User: The target is a Bradyrhizobium protein containing a transposase InsH N-terminal domain: MVRQGLCHEPLLQAISDFLDDQKDIIDQVRGDLTRGLKKAETGRSGLTPQQVLRSLVLMRVKNWNYRELRERIADGCTLRQFTDFYCLPVSRHDAFHRGFNRLTPERLKEINDLVVRAAVELGLEDG
The starting antibody Fv is: VH: EVQLVESGGGLIQPGGSLRLSCAASGLTYYNPPMSWVRQAPGKGLEWVSVIELFFKTQYADSVKGRFTISRDNSKNTLYLQMNSLRAEDTAVYYCARDDGESYSWGQGTLVTVSS VL: DIQMTQSPSSLSASVGDRVTITCQASQDIDDYLNWYQQKPGKAPKLLIYDATNLQTGVPSRFSGSGSGTDFTFTISSLQPEDIATYYCQQLYDTPYTFGQGTRLEIK

The predicted pose of the binder on its target:
């Protein structure tokens, strides 16, 4: 079990388990984040592909804005585990903006569809 | 550089409707937060509406229930549907876009609501 | 709603002067504040984001400071091309309100 702190968040747990097995989506996110950047720029400080993907999922699940997202991740061990921050410093909102705004509309739709399908399977939303 | 071009402004009578468009050029893969901001003649800037990720929308109280923000990602276009227009809605309407690396404004489109 | 109070409403200064404009929020907005320049007949242009960060391409004579409720925008040495109206905007919570603006003129 990769993120045991999620036992009280069944939707996040289900999504986390799915994402742990999905190398394709994480590689696609990495591609979105590095699109058009020089090699030196791809080594810049910023959110990892996992942090971007999982923070975006969290934002969708909780219906938070950027400020709420950052604050809640920073304050909670469970959400730090889910978003792949763990004990590392939580980035400022502009890093979230940069990461999320680089994702393609197709990627955003895929992530939204994943969240919706997981919620329907758990009986939390009608779909 | 991203360019934003608003259109759809004009003269309309009170109670009428207009739909504003904001077309973004040079951008096909981003879905950043986009906003409408208006400026009445000789007055300051007033935030009107925002559409964020996952089509989450918010409105100023003065326009709630009358205005609807939307976007069509296949056309890279932001819309503002304005219904039940009033004289106090007379303004230049700007669209704005925040992609985390730049903050862009269009040049605006004038809406005049007058008998 | 968060009210943004900007001071002064208008200001007249000479080329080379240090110009200071203030913006006060009705509640703590951390550093979620932008400063814009708007020249007559033009769209606004972002100068400062997150209270203190200079936008790329903006001259270094522009600066911003503050956090919480009290914010300051400064032009270190006024130039003729700085004639404009300046606005602050909070981005802490919707509605993302603007200050009423400060019209800057050269003496």
């Amino acid at each position: 079990m990769v993120r045991q702190g999620l036992c009280h968040e069944p939707l996040l747990q289900a999504i986390s388990d799915f994402l742990d097995d999905q190398k394709d989506i994480i590689d696609q996110v990495r591609g979105d984040l590095t699109r058009g950047l020089k090699k030196a720029e791809t080594g810049r400080s910023g959110l990892t592909p996992q942090q971007v993907l999982r923070s975006l999922v969290l934002m969708r699940v909780k219906n938070w804005n950027y400020r709420e997202l950052r604050e809640r991740i920073a304050d909670g061990c469970t959400l730090r585990q889910f978003t792949d921050f763990y004990c590392l410093p939580v980035s400022r909102h502009d890093a979230f903006h940069r990461g999320f705004n680089r994702l393609t509309p197709e990627r955003l739709k895929e992530i939204n569809d994943l969240v919706v399908r997981a919620a329907v399977e758990l009986g939390l939303e009608d779909g | 550089e991203v360019q934003l071009v608003e259109s759809g402004g004009g003269l309309i009578q009170p109670g009428g409707s207009l739909r504003l468009s904001c077309a973004a050029s040079g951008l096909t893969y981003y879905n950043p937060p986009m906003s409408w901001v208006r400026q009445a003649p000789g007055k300051g800037l007033e935030w009107v509406s925002v559409i964020e990720l996952f089509f989450k929308t918010q409105y100023a109280d003065s326009v709630k229930g009358r205005f609807t923000i939307s976007r069509d990602n296949s056309k890279n276009t932001l819309y503002l549907q304005m219904n039940s227009l009033r004289a106090e809605d007379t303004a230049v309407y700007y669209c704005a876009r925040d992609d985390g690396e730049s903050y862009s404004w269009g040049q605006g489109t004038l809406v005049t609501v007058s008998s | 709603d968060i009210q943004m109070t900007q001071s002064p409403s208008s200001l007249s200064a000479s080329v080379g002067d240090r110009v200071t404009i203030t913006c006060q929020a009705s509640q703590d907005i951390d550093d979620y504040l932008n400063w814009y320049q708007q020249k007559p007949g033009k769209a606004p242009k972002l100068l400062i984001y997150d209270a203190t960060n200079l936008q790329t391409g903006v001259p270094s004579r522009f600066s911003g400071s503050g956090s919480g409720t009290d914010f300051t925008f400064t032009i270190s040495s006024l130039q003729p091309e700085d004639i404009a109206t300046y606005y602050c905007q909070q981005l802490y919570d919707t509605p993302y309100t603007f200050g009423q603006g400060t019209r800057l003129e050269i003496k």
What is the site like?

Advisor: It is mostly helical, with hydrophobic L56, M59, F100 and L108, a loop at N63 to N65, and a polar, largely basic patch including R67, R92, H93, H97 and R98. Target residues have no prefix; H: and L: mark the antibody's heavy and light chains, each numbered sequentially. All structures and outcomes here come from computation, not measurement.

User: What do H:K56R and H:E101D do in the first trial?

Advisor: The modelled interface improves, and both swaps enter the working design. Like the lysine, H:R56 hydrogen-bonds to N63 and the W64 backbone. In CDR-H3, the shorter H:D101 turns simple contact with R98 into a salt bridge, despite lying near acidic D94, and H:D98 pairs with R67. Better charge pairing may explain the gain, though neither swap is isolated.

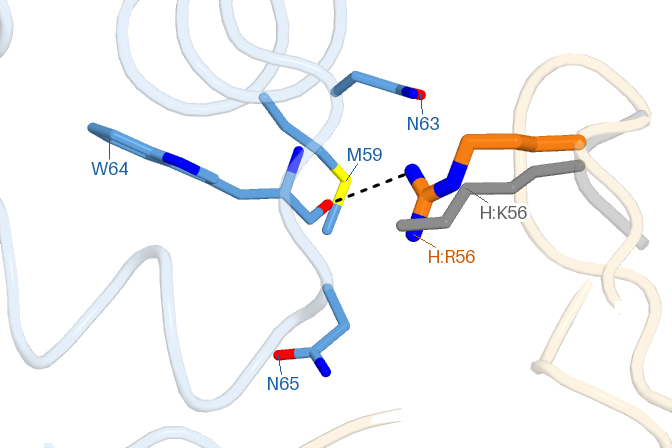
H:K56R beside M59, N63, W64 and N65, with the old side chain gray, the new one orange and target residues blue. Only one of the repeated predictions is pictured each time, with dashes for its possible hydrogen bonds; only those that persist from model to model count as bonds in the text.

User: What about H:D98E with H:G100Y?

Advisor: The calculation disfavors them. Glutamate keeps the R67 salt bridge but loses the backbone hydrogen bond to H97. Tyrosine lies against H97 and R98, where glycine only grazed the surface, while H:D99 loses its bond to N101. Added bulk may displace CDR-H3.

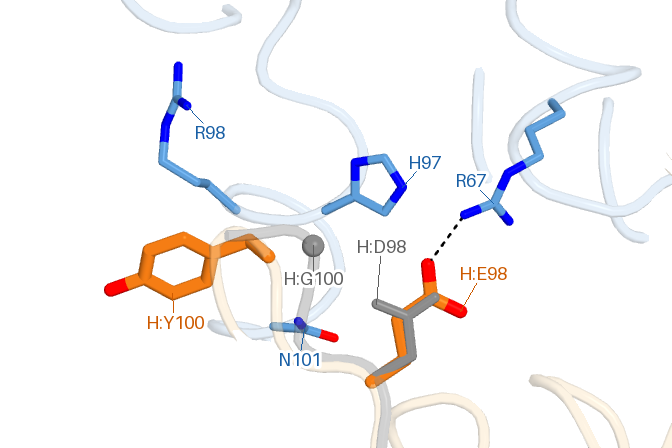
H:G100Y and H:D98E near R67, H97, R98 and N101, with the old binder overlaid on the new pose.

User: And H:N31Y with H:F54L?

Advisor: This pair is predicted to weaken binding. H:Y31 adds contact with P105 and a backbone bond to N101. However, leucine in CDR-H2 gives up the phenylalanine's contacts with L56 and R60, and the salt bridge from H:D101 to R98 disappears. Those losses plausibly outweigh the additions.

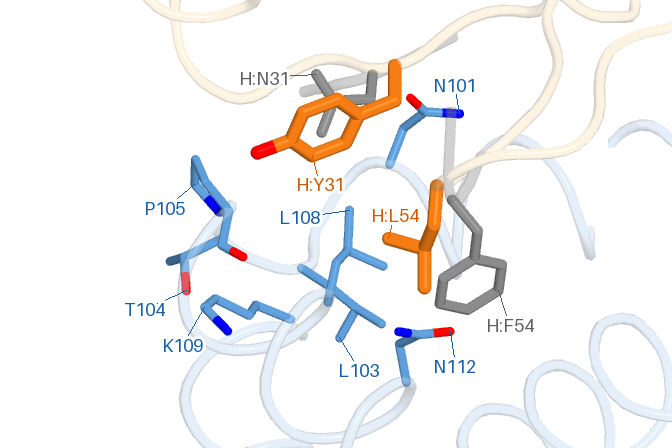
H:N31Y and H:F54L near N101, P105, L108 and N112.

User: How do H:F54G, H:D98E, H:D101E and L:Y32D fare together?

Advisor: The modelled interface deteriorates sharply, leaving no reliable pose. The swaps remove the H:F54 ring from L56 and R60, remove the L:Y32 ring from R67 and H93, and lengthen two salt-bridging aspartates. Lost aromatic packing is a possible cause.

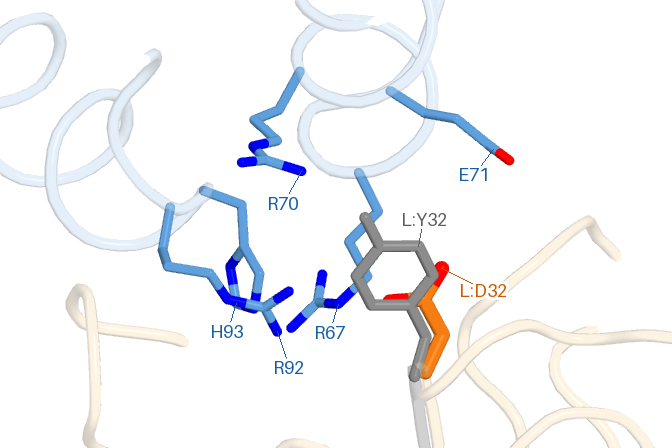
L:Y32D near R67, R92 and H93, with the variant placed on the earlier design's pose.

User: What happens with H:Y29S, H:F54L, L:L91D and L:Y96H?

Advisor: They are strongly disfavored by the calculation, and the binder's placement becomes uncertain. In the working design, H:Y29 hydrogen-bonds to R35, H:F54 covers L56, L:L91 rests against R67 and L:Y96 just reaches N65. Aspartate might seem suited to R67, but this combination cannot tell us.

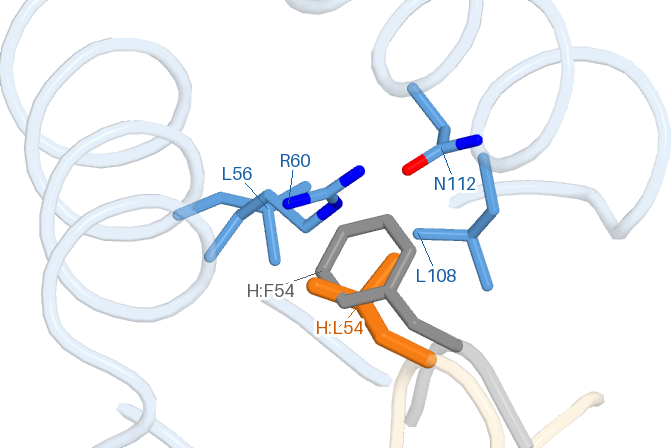
H:F54L with L56, R60, L108 and N112.

User: Take H:Y30V, L:L91Y, L:Y92H and L:Y96V.

Advisor: Predicted binding weakens greatly, with no dependable pose to inspect. The swaps shrink H:Y30, which touches L103, and rebuild much of CDR-L3 beside R67 and N65. Either region could be responsible.

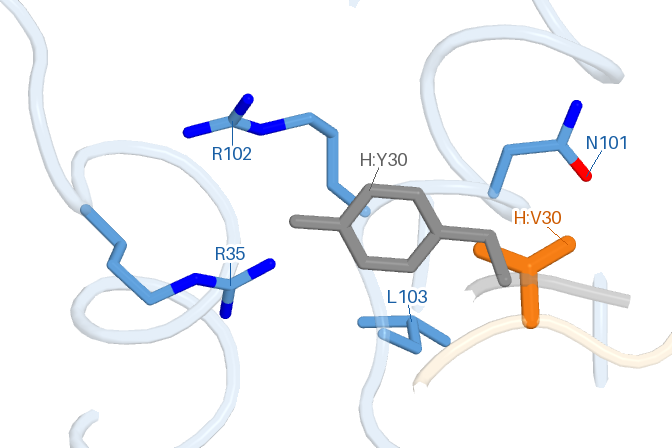
H:Y30V with R35, N101, R102 and L103.

User: What about H:Y30E and H:G100N?

Advisor: The modelled interface deteriorates severely, and docking is unresolved. Glutamate puts a charge where tyrosine met hydrophobic L103, and asparagine adds a side chain where glycine skims H93, D94 and H97. Either might fit poorly.

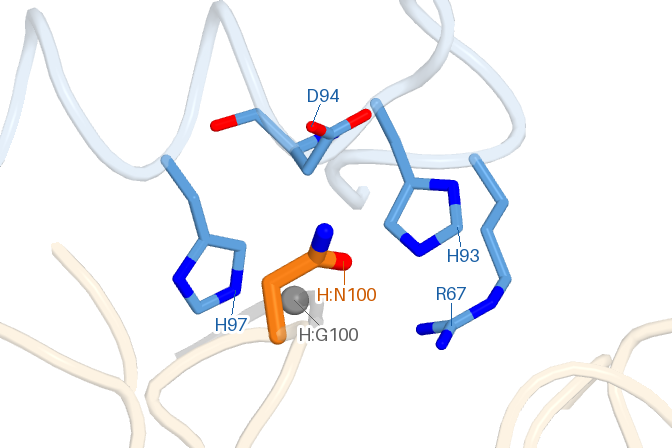
H:G100N with R67, H93, D94 and H97.

User: And H:P33T with H:F55D?

Advisor: The calculation favors this pair, so both join the working design. In CDR-H1, proline lay against Y66 and H97; threonine, which has a hydroxyl, hydrogen-bonds to H97. Neither residue at H:55 makes lasting target contact. H:L53 gains L56 and H:F54 gains L108, so better hydrophobic seating may contribute, even as H:D98 loses its R67 salt bridge.

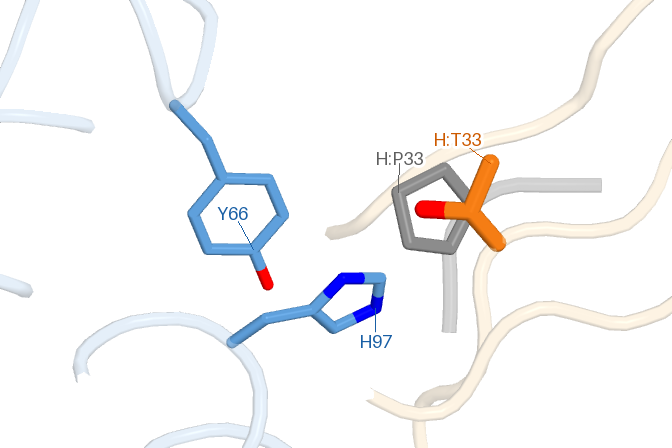
H:P33T beside Y66 and H97.

User: How does H:L53W with H:F54I do?

Advisor: It is predicted to weaken binding greatly, and no trustworthy pose emerges. The original pair covers L56, R60, F100 and L108. Both replacements are hydrophobic, but one is much larger and the other branches near the backbone, suggesting that shape matters here.

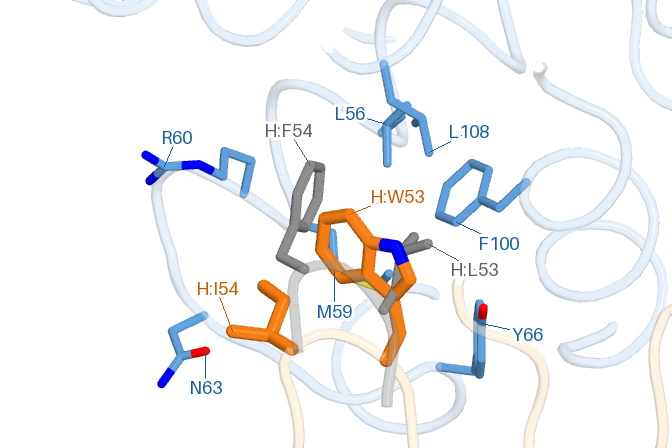
H:L53W and H:F54I among L56, M59, R60, F100 and L108.

User: What about H:P32T and L:D50F?

Advisor: The modelled interface deteriorates. H:32 is marginal with either residue. In CDR-L2, however, L:D50 forms a salt bridge with R92 and a hydrogen bond to H93, whereas phenylalanine merely leans on H93. Losing an acid at this basic patch is the likelier cause.

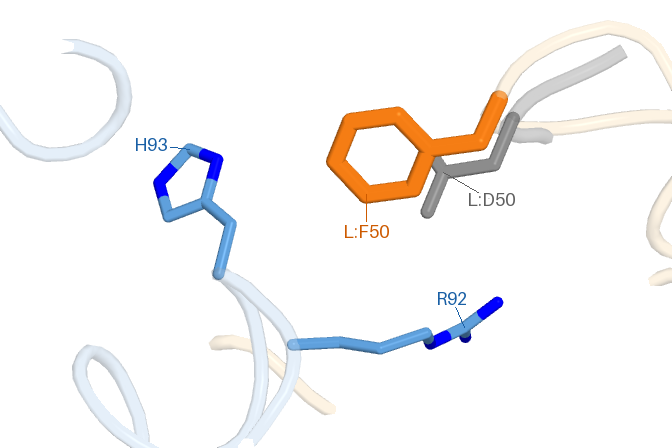
L:D50F beside R92 and H93.

User: Next, H:T33H and H:G100Y?

Advisor: These are disfavored by the calculation. Histidine touches Y66 but drops threonine's bond to H97. Tyrosine contacts H93, D94 and H97, yet the backbone bonds from H:G100 to R98, H:D98 to H97 and H:D99 to N101 all disappear. Again, bulk seems to cost CDR-H3 its close fit.

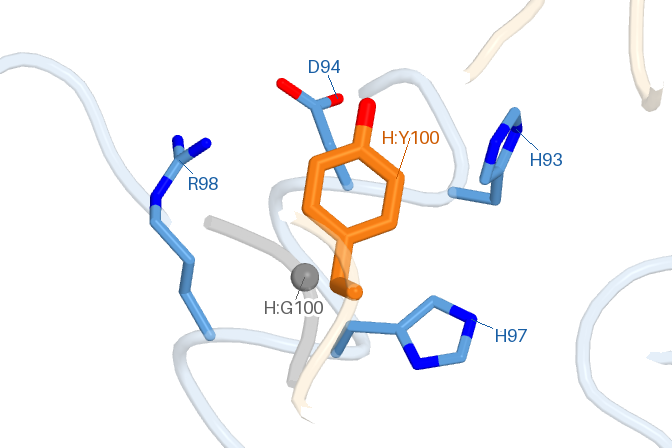
H:G100Y with H93, D94, H97 and R98.

User: What do H:R56Y and L:Y92N do?

Advisor: They are predicted to weaken binding substantially. H:Y56 still touches N63 but lacks arginine's hydrogen bonds to the loop. In CDR-L3, L:Y92 lay along R67 and bonded to it through its backbone; asparagine keeps neither contact. Two separate anchors are affected.

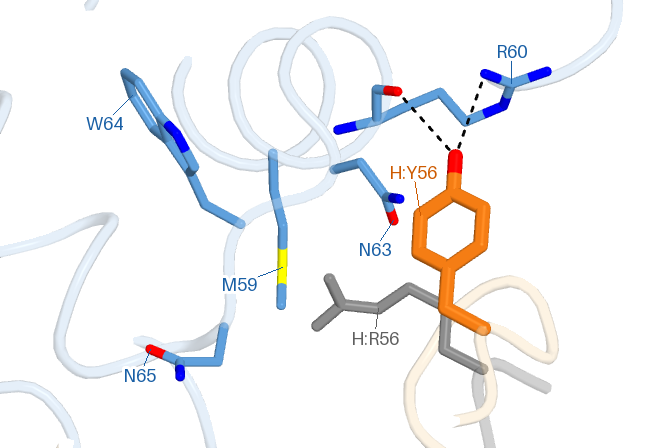
H:R56Y beside N63, W64 and N65.

User: And H:Y30S with H:F54V?

Advisor: The modelled interface deteriorates markedly. H:Y30 spanned R35 and L103 to P105, while serine hardly reaches N101. Valine retains R60 but loses hydrophobic L56 and L108. Both smaller side chains cover less surface, which probably explains the drop.

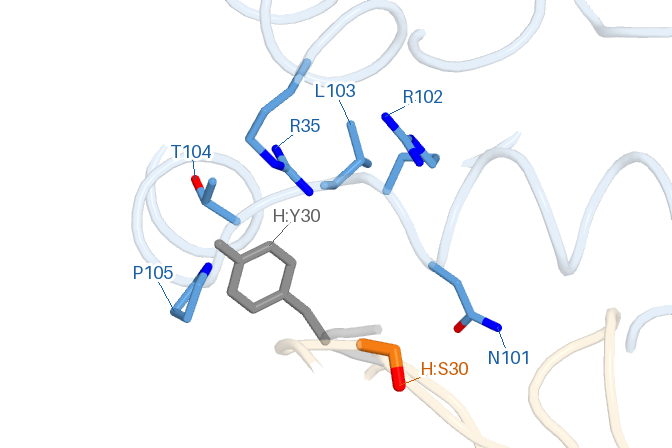
H:Y30S with R35, N101, L103, T104 and P105.

User: How about H:N31V, H:L53F, H:R56K and H:G100T?

Advisor: The calculation strongly disfavors the set. Valine touches P105 and L108 but cannot replace asparagine's hydrogen bonds to the F100 and L103 backbone. H:F53 gains Y66 and N101 while leaving L56. Lysine loses the W64 bond, and threonine contacts R98 without glycine's backbone bond. The new packing apparently fails to repay the lost hydrogen bonds.

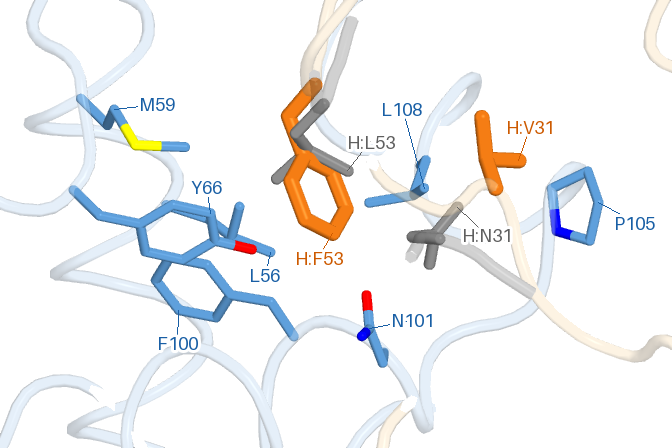
H:L53F and H:N31V among L56, Y66, F100, P105 and L108.

User: What happens with H:R56M and L:Y92S?

Advisor: Predicted binding weakens considerably. Methionine is long but lacks arginine's hydrogen-bond donors, and only brushes W64. Serine preserves the backbone bond to R67 without the ring's packing, so that bond alone seems insufficient to rescue the pair.

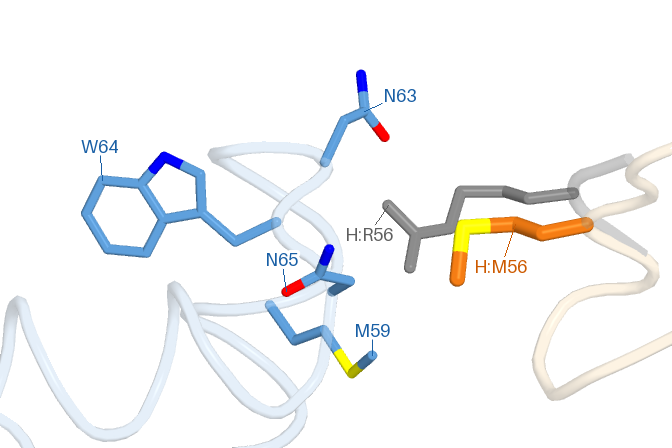
H:R56M beside N63, W64 and N65.

User: And H:Y29Q, H:T33P, H:E52Q and H:Q58E?

Advisor: The modelled interface improves, and all four are kept. The restored proline lies against Y66 and H97, so threonine's hydrogen bond is dispensable here. Neutral H:Q52 settles against N65, which glutamate only grazed; H:58 has no lasting contact either way. H:Q29 gives up N101 and R102, and H:Y30 loses contacts too. Meanwhile H:L53 and H:F54 both gain M59, and H:R56 pairs with E68. A better-seated CDR-H2 may compensate, though no single swap can be credited.

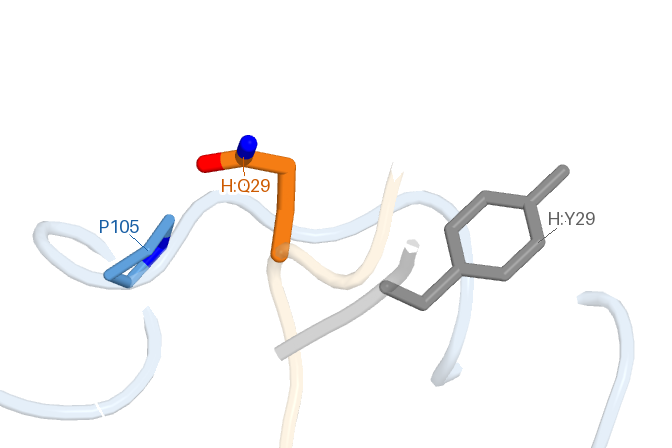
H:Y29Q near P105, with the old binder overlaid on the new pose.

User: Which design comes out best overall?

Advisor: The one from that trial, which the calculation favors far above the start, with a confidently predicted interface. Its net swaps are H:Y29Q, H:E52Q, H:F55D, H:K56R, H:Q58E and H:E101D.
Its sequences are: VH: EVQLVESGGGLIQPGGSLRLSCAASGLTQYNPPMSWVRQAPGKGLEWVSVIQLFDRTEYADSVKGRFTISRDNSKNTLYLQMNSLRAEDTAVYYCARDDGDSYSWGQGTLVTVSS VL: DIQMTQSPSSLSASVGDRVTITCQASQDIDDYLNWYQQKPGKAPKLLIYDATNLQTGVPSRFSGSGSGTDFTFTISSLQPEDIATYYCQQLYDTPYTFGQGTRLEIK

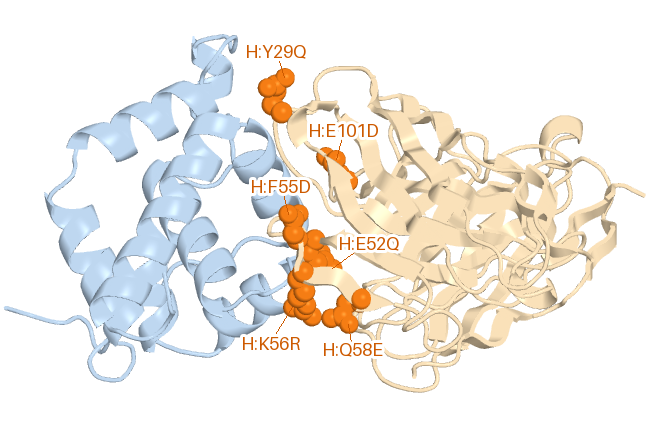
The final complex, with the target pale blue, the binder pale orange and side chains that differ from the start as orange spheres.

User: So what does this target want from a binder?

Advisor: The predictions favor leucine at H:53 and phenylalanine at H:54 over the patch formed by L56, M59, R60 and F100, with arginine at H:56 bonding to the N63 loop and pairing with E68. Nearby, H:Q52 meets N65, H:P33 fits against Y66 and H97, and H:D99 hydrogen-bonds to N101.

On the light chain, they favor acids and aromatic rings facing the basic patch: L:D31 and L:D50 at R92, L:D93 at R67, and tyrosines L:Y32 and L:Y92 along R67.

They disfavor combinations that shrink H:F54, enlarge H:L53 or H:G100, remove the hydrogen-bond donors at H:56, or strip away L:D50 or those tyrosines. Replacing H:Y30 also accompanies poor outcomes, although it is not a main contact in the final pose. Every trial changes several residues, so these preferences for individual positions remain inferences.